User: The target is the phosphocarrier protein HPr from Eubacteriales: MLTKTFTIQFPEGLHARPASELTKVCQKFKSEVVLEKSERTVNPKSIIGILSLGATKGDAITVTTEGEDEQEAMLAIEAFMHKTEI
The starting binder is a nanobody, numbered sequentially along its chain: QVQLQESGGGLVQAGGSLRLSCAASGGTVSTYDMGWFRQAPGKEREFVAASLARNGRTYYADSVRGRFTISRDNAKNTVYLEMNSLKPEDTAVYYCAAEDPNAGRIPPNEPLLFWGQGTQVTVSS

This is the structural model for those sequences.
Amino acid sequence: MLTKTFTIQFPEGLHARPASELTKVCQKFKSEVVLEKSERTVNPKSIIGILSLGATKGDAITVTTEGEDEQEAMLAIEAFMHKTEI
Amino acid sequence: QVQLQESGGGLVQAGGSLRLSCAASGGTVSTYDMGWFRQAPGKEREFVAASLARNGRTYYADSVRGRFTISRDNAKNTVYLEMNSLKPEDTAVYYCAAEDPNAGRIPPNEPLLFWGQGTQVTVSS
Repeated sequence: MLTKTFTIQFPEGLHARPASELTKVCQKFKSEVVLEKSERTVNPKSIIGILSLGATKGDAITVTTEGEDEQEAMLAIEAFMHKTEI
Repeated sequence: QVQLQESGGGLVQAGGSLRLSCAASGGTVSTYDMGWFRQAPGKEREFVAASLARNGRTYYADSVRGRFTISRDNAKNTVYLEMNSLKPEDTAVYYCAAEDPNAGRIPPNEPLLFWGQGTQVTVSS
């Protein structure tokens, strides 16, 4: 199980476009993935879940990956989270 | 648990309009995050629209923003997708989906989303 915290860099937050891309990233992996903001947890393999998080630029998002490909999943999510635009 | 049935699909000319319905049973739509997805032949299923239960906010894919509207009728336990200015590229099977916003982590063997069976929309030139 790996856990890392990222700061949202997208100017408009995790709106539909970056949310769709994050869903695609997470769906490539067999590992469980959880996003947490404040007290809300969501499964990012659902775009509806990501949108419900309501994340805006500057929000801290904690990512947890657990499974056979957990390291590969975390690396892919980290690369995504360092982007400032899609 | 919750079961979804889409209807209202059909054949329509480009520039036309169509309203899809998603009737729910075994659950109450007002408590679910609701979404519409679509899948064209040979393509992956893609997000179209969502309506959140908690705050009523709506979200749309860029390709449909300004043309499609998701809405709810809680008295009828139904969600709609109004589709205007339809294009041939909108041709797909449209699926309604529900996600429990309060379920927390989903057990490995339980579905994340509950899906309907789909309704065909065909937009002709």
How does it sit on the target?

Advisor: All structures and outcomes here are predictions, with no measurements behind them. The binder covers a hydrophobic, helical patch of HPr. Its framework F37 lies against the target's I47 and I48, and its framework F47 against A16, I47 and L51. D33 in CDR1 also meets the target's I48.

From CDR2, Y59 rests on the target's L51 and L52 on its S52. The binder's R54 hydrogen-bonds to the backbone of that serine, but lies against the target's like-charged R40. From CDR3, E99 hydrogen-bonds to the target's S46, R105 touches its V34, and L112 covers its loop residues N43, K45 and S46.

User: Each round is compared with the best design so far, the reference. Should R105Q/P108S bind worse than the starting design?

Advisor: Yes, it is predicted to bind worse. In CDR3, R105 leans on the target's V34, whereas the shorter, neutral glutamine only grazes T41. Position 108 stays peripheral, brushing the target's E32 and, as serine, N43. Lost packing or a looser loop without proline could be responsible.

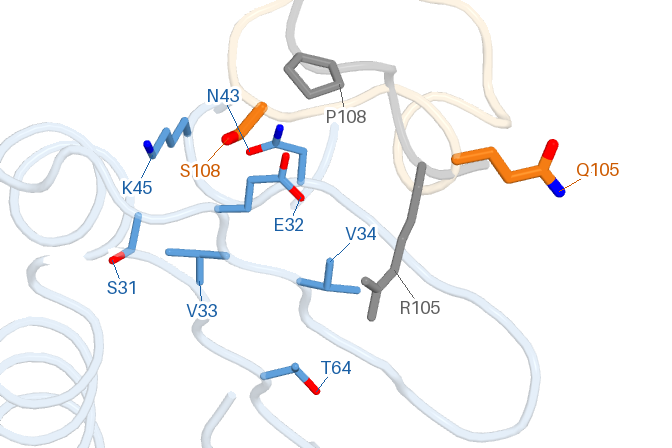
R105Q/P108S near the target's E32, V34 and N43, with old side chains gray, new ones orange and target residues blue. In every panel, a dashed line is a polar contact in that particular model; a bond that most other predictions lack is treated as absent in the text.

User: After E99D, how well does it bind?

Advisor: Probably far less well. Aspartate keeps the hydrogen bond to the target's S46, adds one to the I47 backbone, and presses against S46 and I48, but the binder adopts a different pose. The shorter side chain may force that rearrangement; the added contacts alone don't explain the loss.

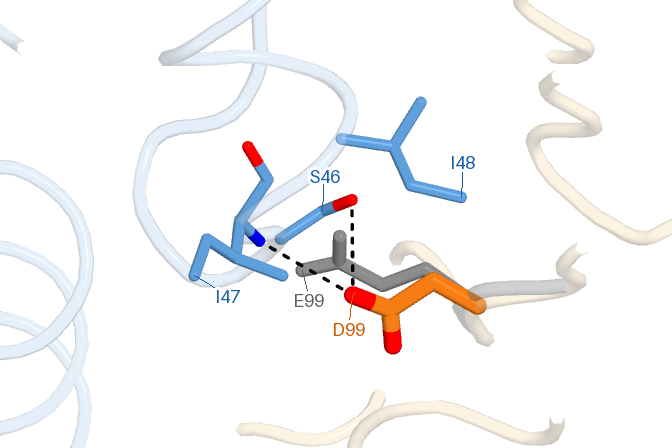
E99D with the target's S46, I47 and I48, the old binder overlaid on the new pose.

User: Is E99D/R105K predicted to strengthen or weaken binding?

Advisor: To weaken it greatly. D99 again bonds to the target's S46 and contacts I48, while lysine finds no stable replacement for arginine's contact with the target's V34. The pose shifts, and the binder's R54 loses its backbone hydrogen bond. E99D fares badly alone, so lysine's share is unclear.

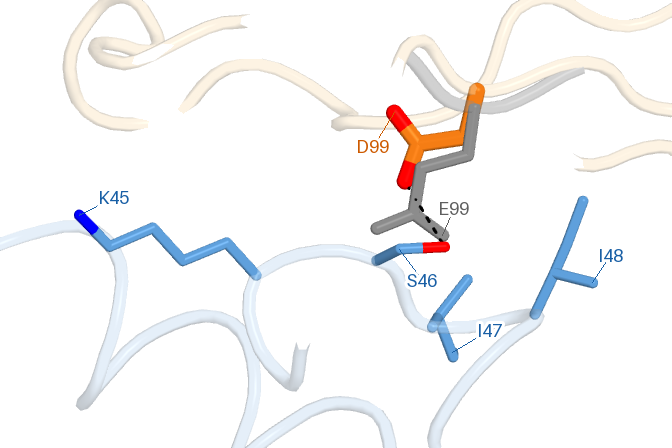
E99D beside the target's K45, S46, I47 and I48.

User: Does D33F/L112Y make a better binder?

Advisor: No, a much worse one in the prediction, with no dependable pose. Aromatic rings replace D33, against the target's I48, and L112, against its N43–S46 loop. Either might be too bulky.

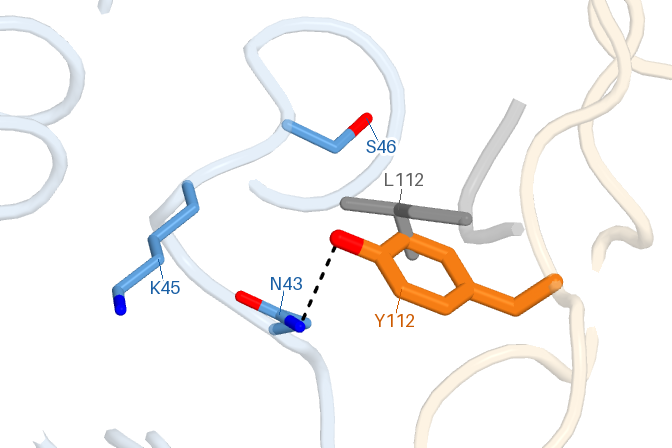
L112Y by the target's N43, K45 and S46.

User: Should G35M bind worse than the reference?

Advisor: Yes, it is expected to. G35 in CDR1 hardly reaches the target's I48, and methionine packs against it. The pose shifts, however: the binder's F37 leaves the target's I47 and I48, its L52 moves from S52 to I48, and its P111 meets K45. Methionine seems to gain its contact at the framework's expense.

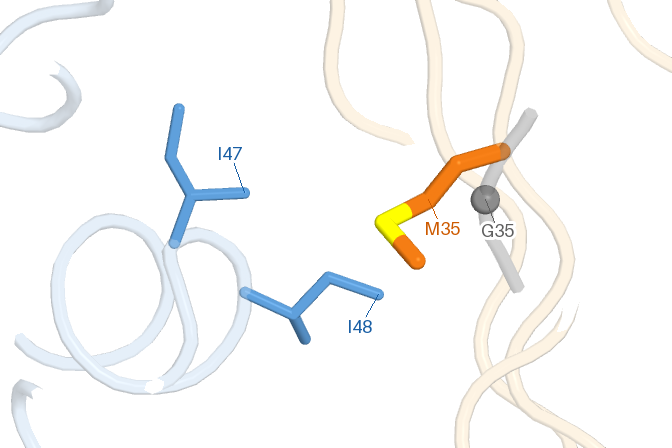
G35M next to the target's I47 and I48.

User: How does binding look after E99R?

Advisor: Probably better than before, so E99R joins the reference. Glutamate's hydrogen bond to the target's S46 gives way to one from arginine to S52, and the long side chain lies along I48 and G49. Elsewhere, the binder's R105 gains a salt bridge with the target's E66, while R54 loses its backbone bond. Arginine's reach and partly hydrocarbon stem plausibly suit this surface.

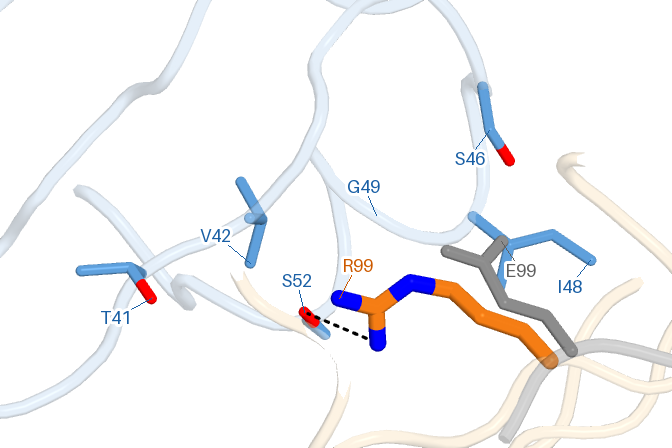
E99R among the target's S46, I48, G49 and S52.

User: Does Y59R/G104S strengthen or weaken binding?

Advisor: It is predicted to weaken it sharply, leaving the binder's placement uncertain. Arginine puts a charge where a ring covers the target's hydrophobic L51. Serine replaces a flexible CDR3 glycine that skims the target's T41, V42 and N43. Either mutation could be at fault.

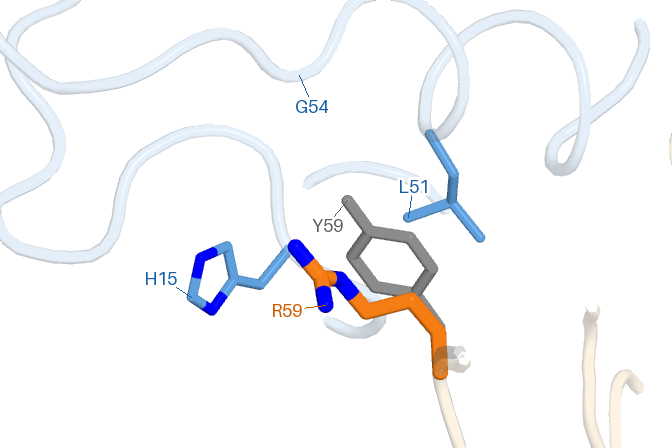
Y59R near the target's H15, L51 and G54, overlaid on the earlier pose.

User: Is R99H an improvement?

Advisor: No, computed binding is far worse. Histidine still touches the target's I48 and G49 but lacks the hydrogen bond to S52. It is also shorter and mostly uncharged, so reach or charge may matter as well.

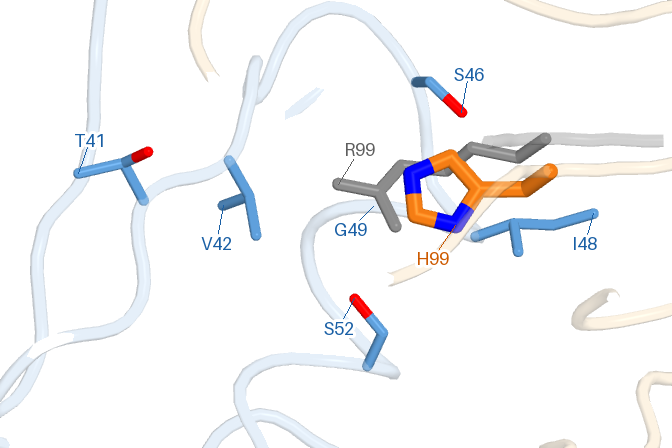
R99H with the target's S46, I48, G49 and S52.

User: Should L52Y bind worse than the reference?

Advisor: Yes, much worse by prediction, and no convincing pose emerges. The binder's leucine sits against the target's S52, where a long, rigid tyrosine may not fit.

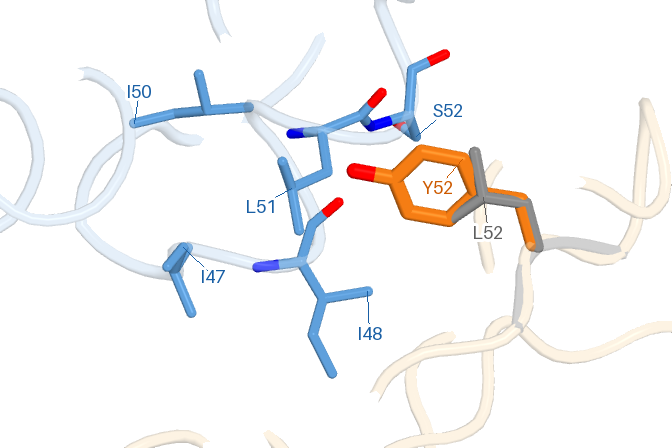
L52Y near the target's I48, L51 and S52, overlaid on the earlier pose.

User: How well does it bind after Y59L/L112V?

Advisor: Probably far less well, with no reliable pose. Both mutations shrink side chains that make contact: Y59 on the target's L51, and L112 on its N43 and K45. Hydrophobic character alone may not suffice, though the two effects can't be separated.

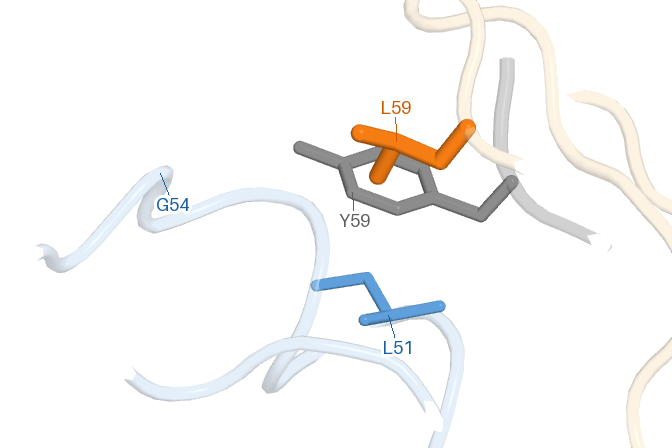
Y59L beside the target's L51 and G54.

User: Which way does D33N move binding?

Advisor: Steeply down in the prediction, and the pose becomes uncertain. Asparagine nearly matches aspartate's shape, which suggests the charge matters. The original contact with the target's nonpolar I48 doesn't explain why.

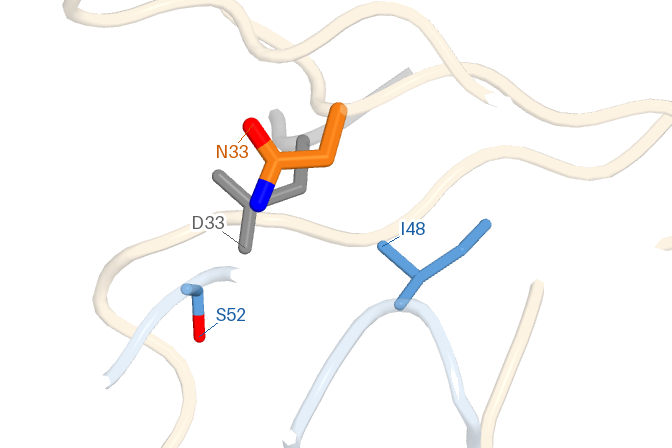
D33N near the target's I48 and S52.

User: Does D33G make it a better binder?

Advisor: No, it is modelled as far worse, without a settled pose. Glycine removes both the side chain touching the target's I48 and its charge. Together with D33N, this points to a need for aspartate itself, perhaps to organize the binder's loops.

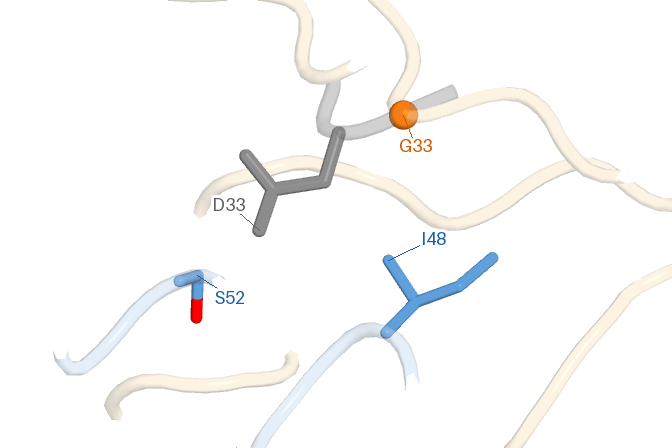
D33G near the target's I48 and S52.

User: Would L52E bind worse than the reference?

Advisor: Yes, far worse is the expectation, and the binder can't be placed with confidence. Glutamate swaps leucine's nonpolar contact with the target's S52 for a charge that may be costly to bury.

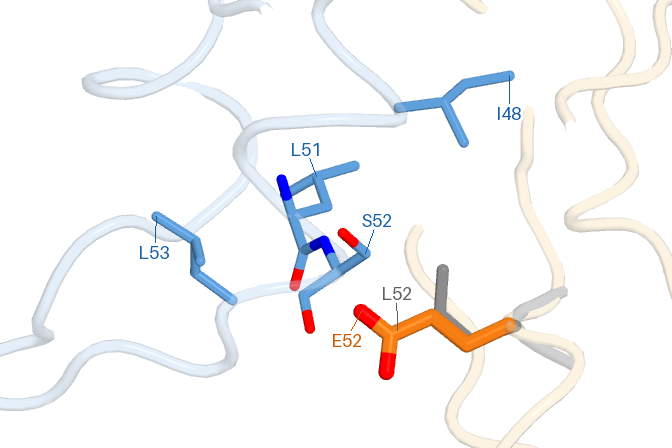
L52E by the target's I48, L51 and S52, overlaid on the earlier pose.

User: How well does G35M bind now that R99 is present?

Advisor: Probably far less well than the reference. This time no trustworthy pose appears. Glycine's faint contact with the target's I48 may mark space that the isoleucine needs, which methionine would crowd.

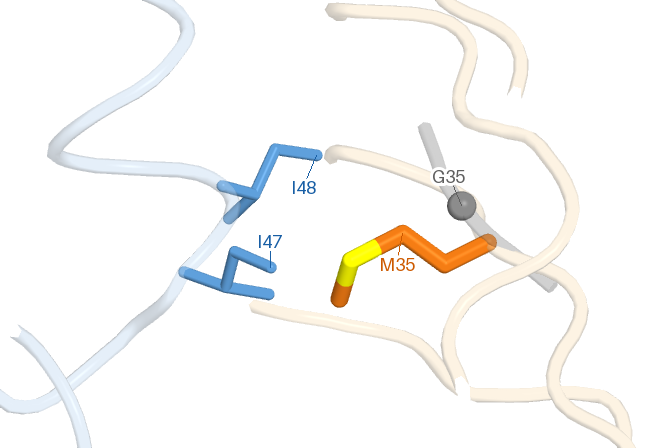
G35M alongside the target's I47 and I48.

User: Is L52H predicted to strengthen or weaken binding?

Advisor: To weaken it severely, again with an unresolved pose. Although histidine can hydrogen-bond with serine, its flat, polar ring seems a poor substitute for leucine against the target's S52.

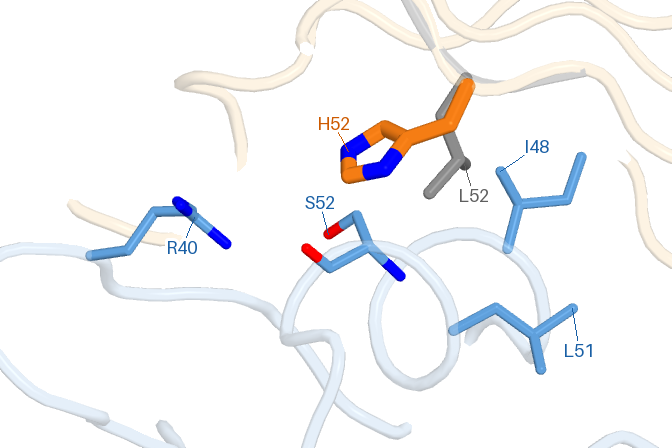
L52H near the target's R40, L51 and S52, overlaid on the earlier pose.

User: Does G35L/I106L give a better binder?

Advisor: No, predicted binding is much poorer, and the pose is in doubt. I106 in CDR3 only brushes the target's E32 and N43. Leucine crowding the target's I48 from position 35 would fit the methionine results, but neither mutation is isolated.

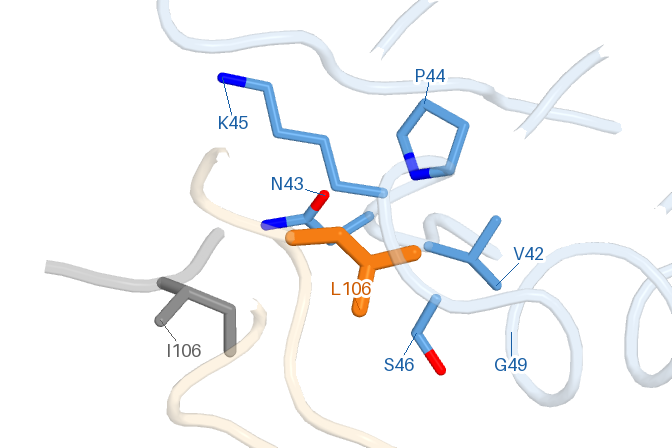
I106L near the target's V42, N43 and K45, overlaid on the earlier pose.

User: Should Y59F/G104I bind worse than the reference?

Advisor: No, it should bind better, according to the prediction, and both mutations are carried forward. F59 keeps a ring on the target's L51, dropping only the hydroxyl. Where glycine skims the surface, I104 packs against the target's strand residues V34 and T41, and its backbone hydrogen-bonds to N43. The binder's framework E44 also gains a salt bridge with the target's K24.

The new packing is a plausible cause, though neither mutation is tested alone. R99 loses its hydrogen bond to the target's S52, so that bond appears dispensable here.

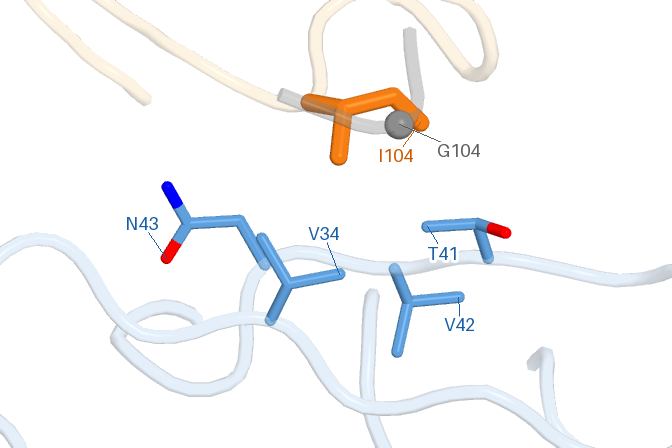
G104I among the target's V34, T41, V42 and N43.

User: After G35S/L52Y, how well does it bind?

Advisor: Probably far less well, with no credible pose. Serine adds a small polar group near the target's I48, and tyrosine again replaces the leucine against its S52. L52Y alone is very unfavorable on the earlier reference, so this says little about serine.

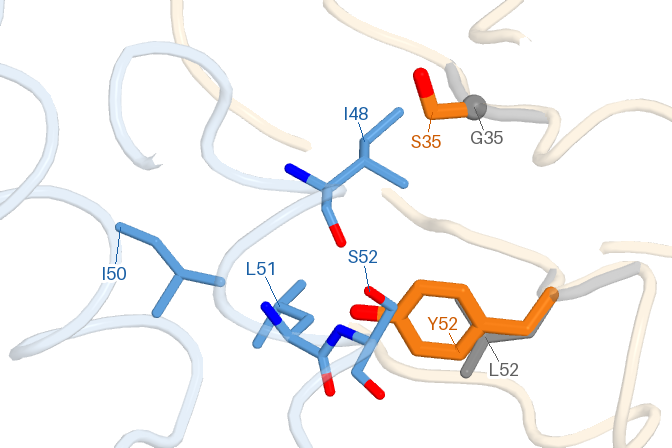
G35S/L52Y near the target's I48, L51 and S52, overlaid on the earlier pose.

User: Does L52K/F59E strengthen or weaken binding?

Advisor: It is expected to weaken it greatly, and no firm pose is found. Charges replace the nonpolar side chains lying on the target's S52 and L51. Burying either could be costly.

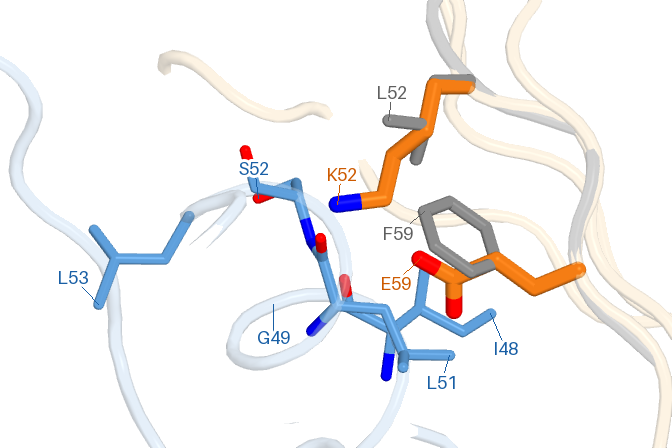
L52K/F59E by the target's I48, L51 and S52, overlaid on the earlier pose.

User: Which design is best overall?

Advisor: The one carrying Y59F/E99R/G104I: QVQLQESGGGLVQAGGSLRLSCAASGGTVSTYDMGWFRQAPGKEREFVAASLARNGRTFYADSVRGRFTISRDNAKNTVYLEMNSLKPEDTAVYYCAARDPNAIRIPPNEPLLFWGQGTQVTVSS
It is predicted to bind far better than the start, with moderate confidence in the modelled interface.

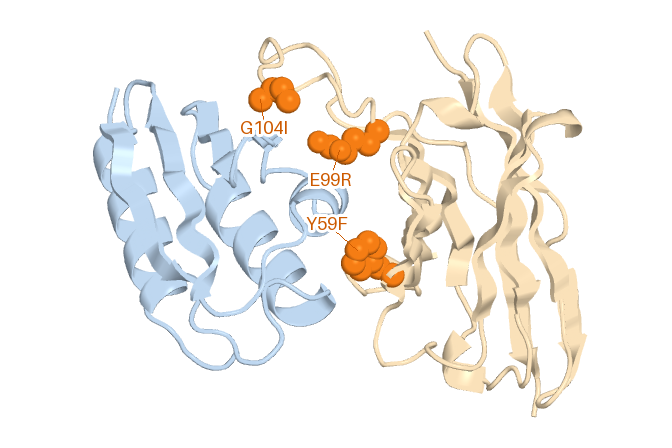
The final complex, with the target pale blue, the binder pale orange and the mutated side chains as orange spheres.

User: What does this target want from a binder?

Advisor: The predictions favor nonpolar cover for the target's A16, I47, I48 and L51, supplied by the binder's F37, F47, A50 and an aromatic ring at 59. Around that core they favor keeping the binder's D33 and G35 beside the target's I48, and L52 against its S52.

In CDR3, they favor a long arginine at 99 along the target's I48 and G49, and leucine at 112 on its N43–S46 loop. Isoleucine at 104, seen only together with F59, extends the packing to the target's V34 and T41. At the edges, the binder's R105 forms salt bridges with the target's E32 and E66, and its E44 with K24.

The predictions argue against bulk at the binder's position 35, rings or charges at 52, aspartate or histidine at 99, and replacing D33. Charges at 59 and substitutes for L112 also look risky, though they appear only in paired mutations. Added contacts are not favored when they come with a displaced hydrophobic core.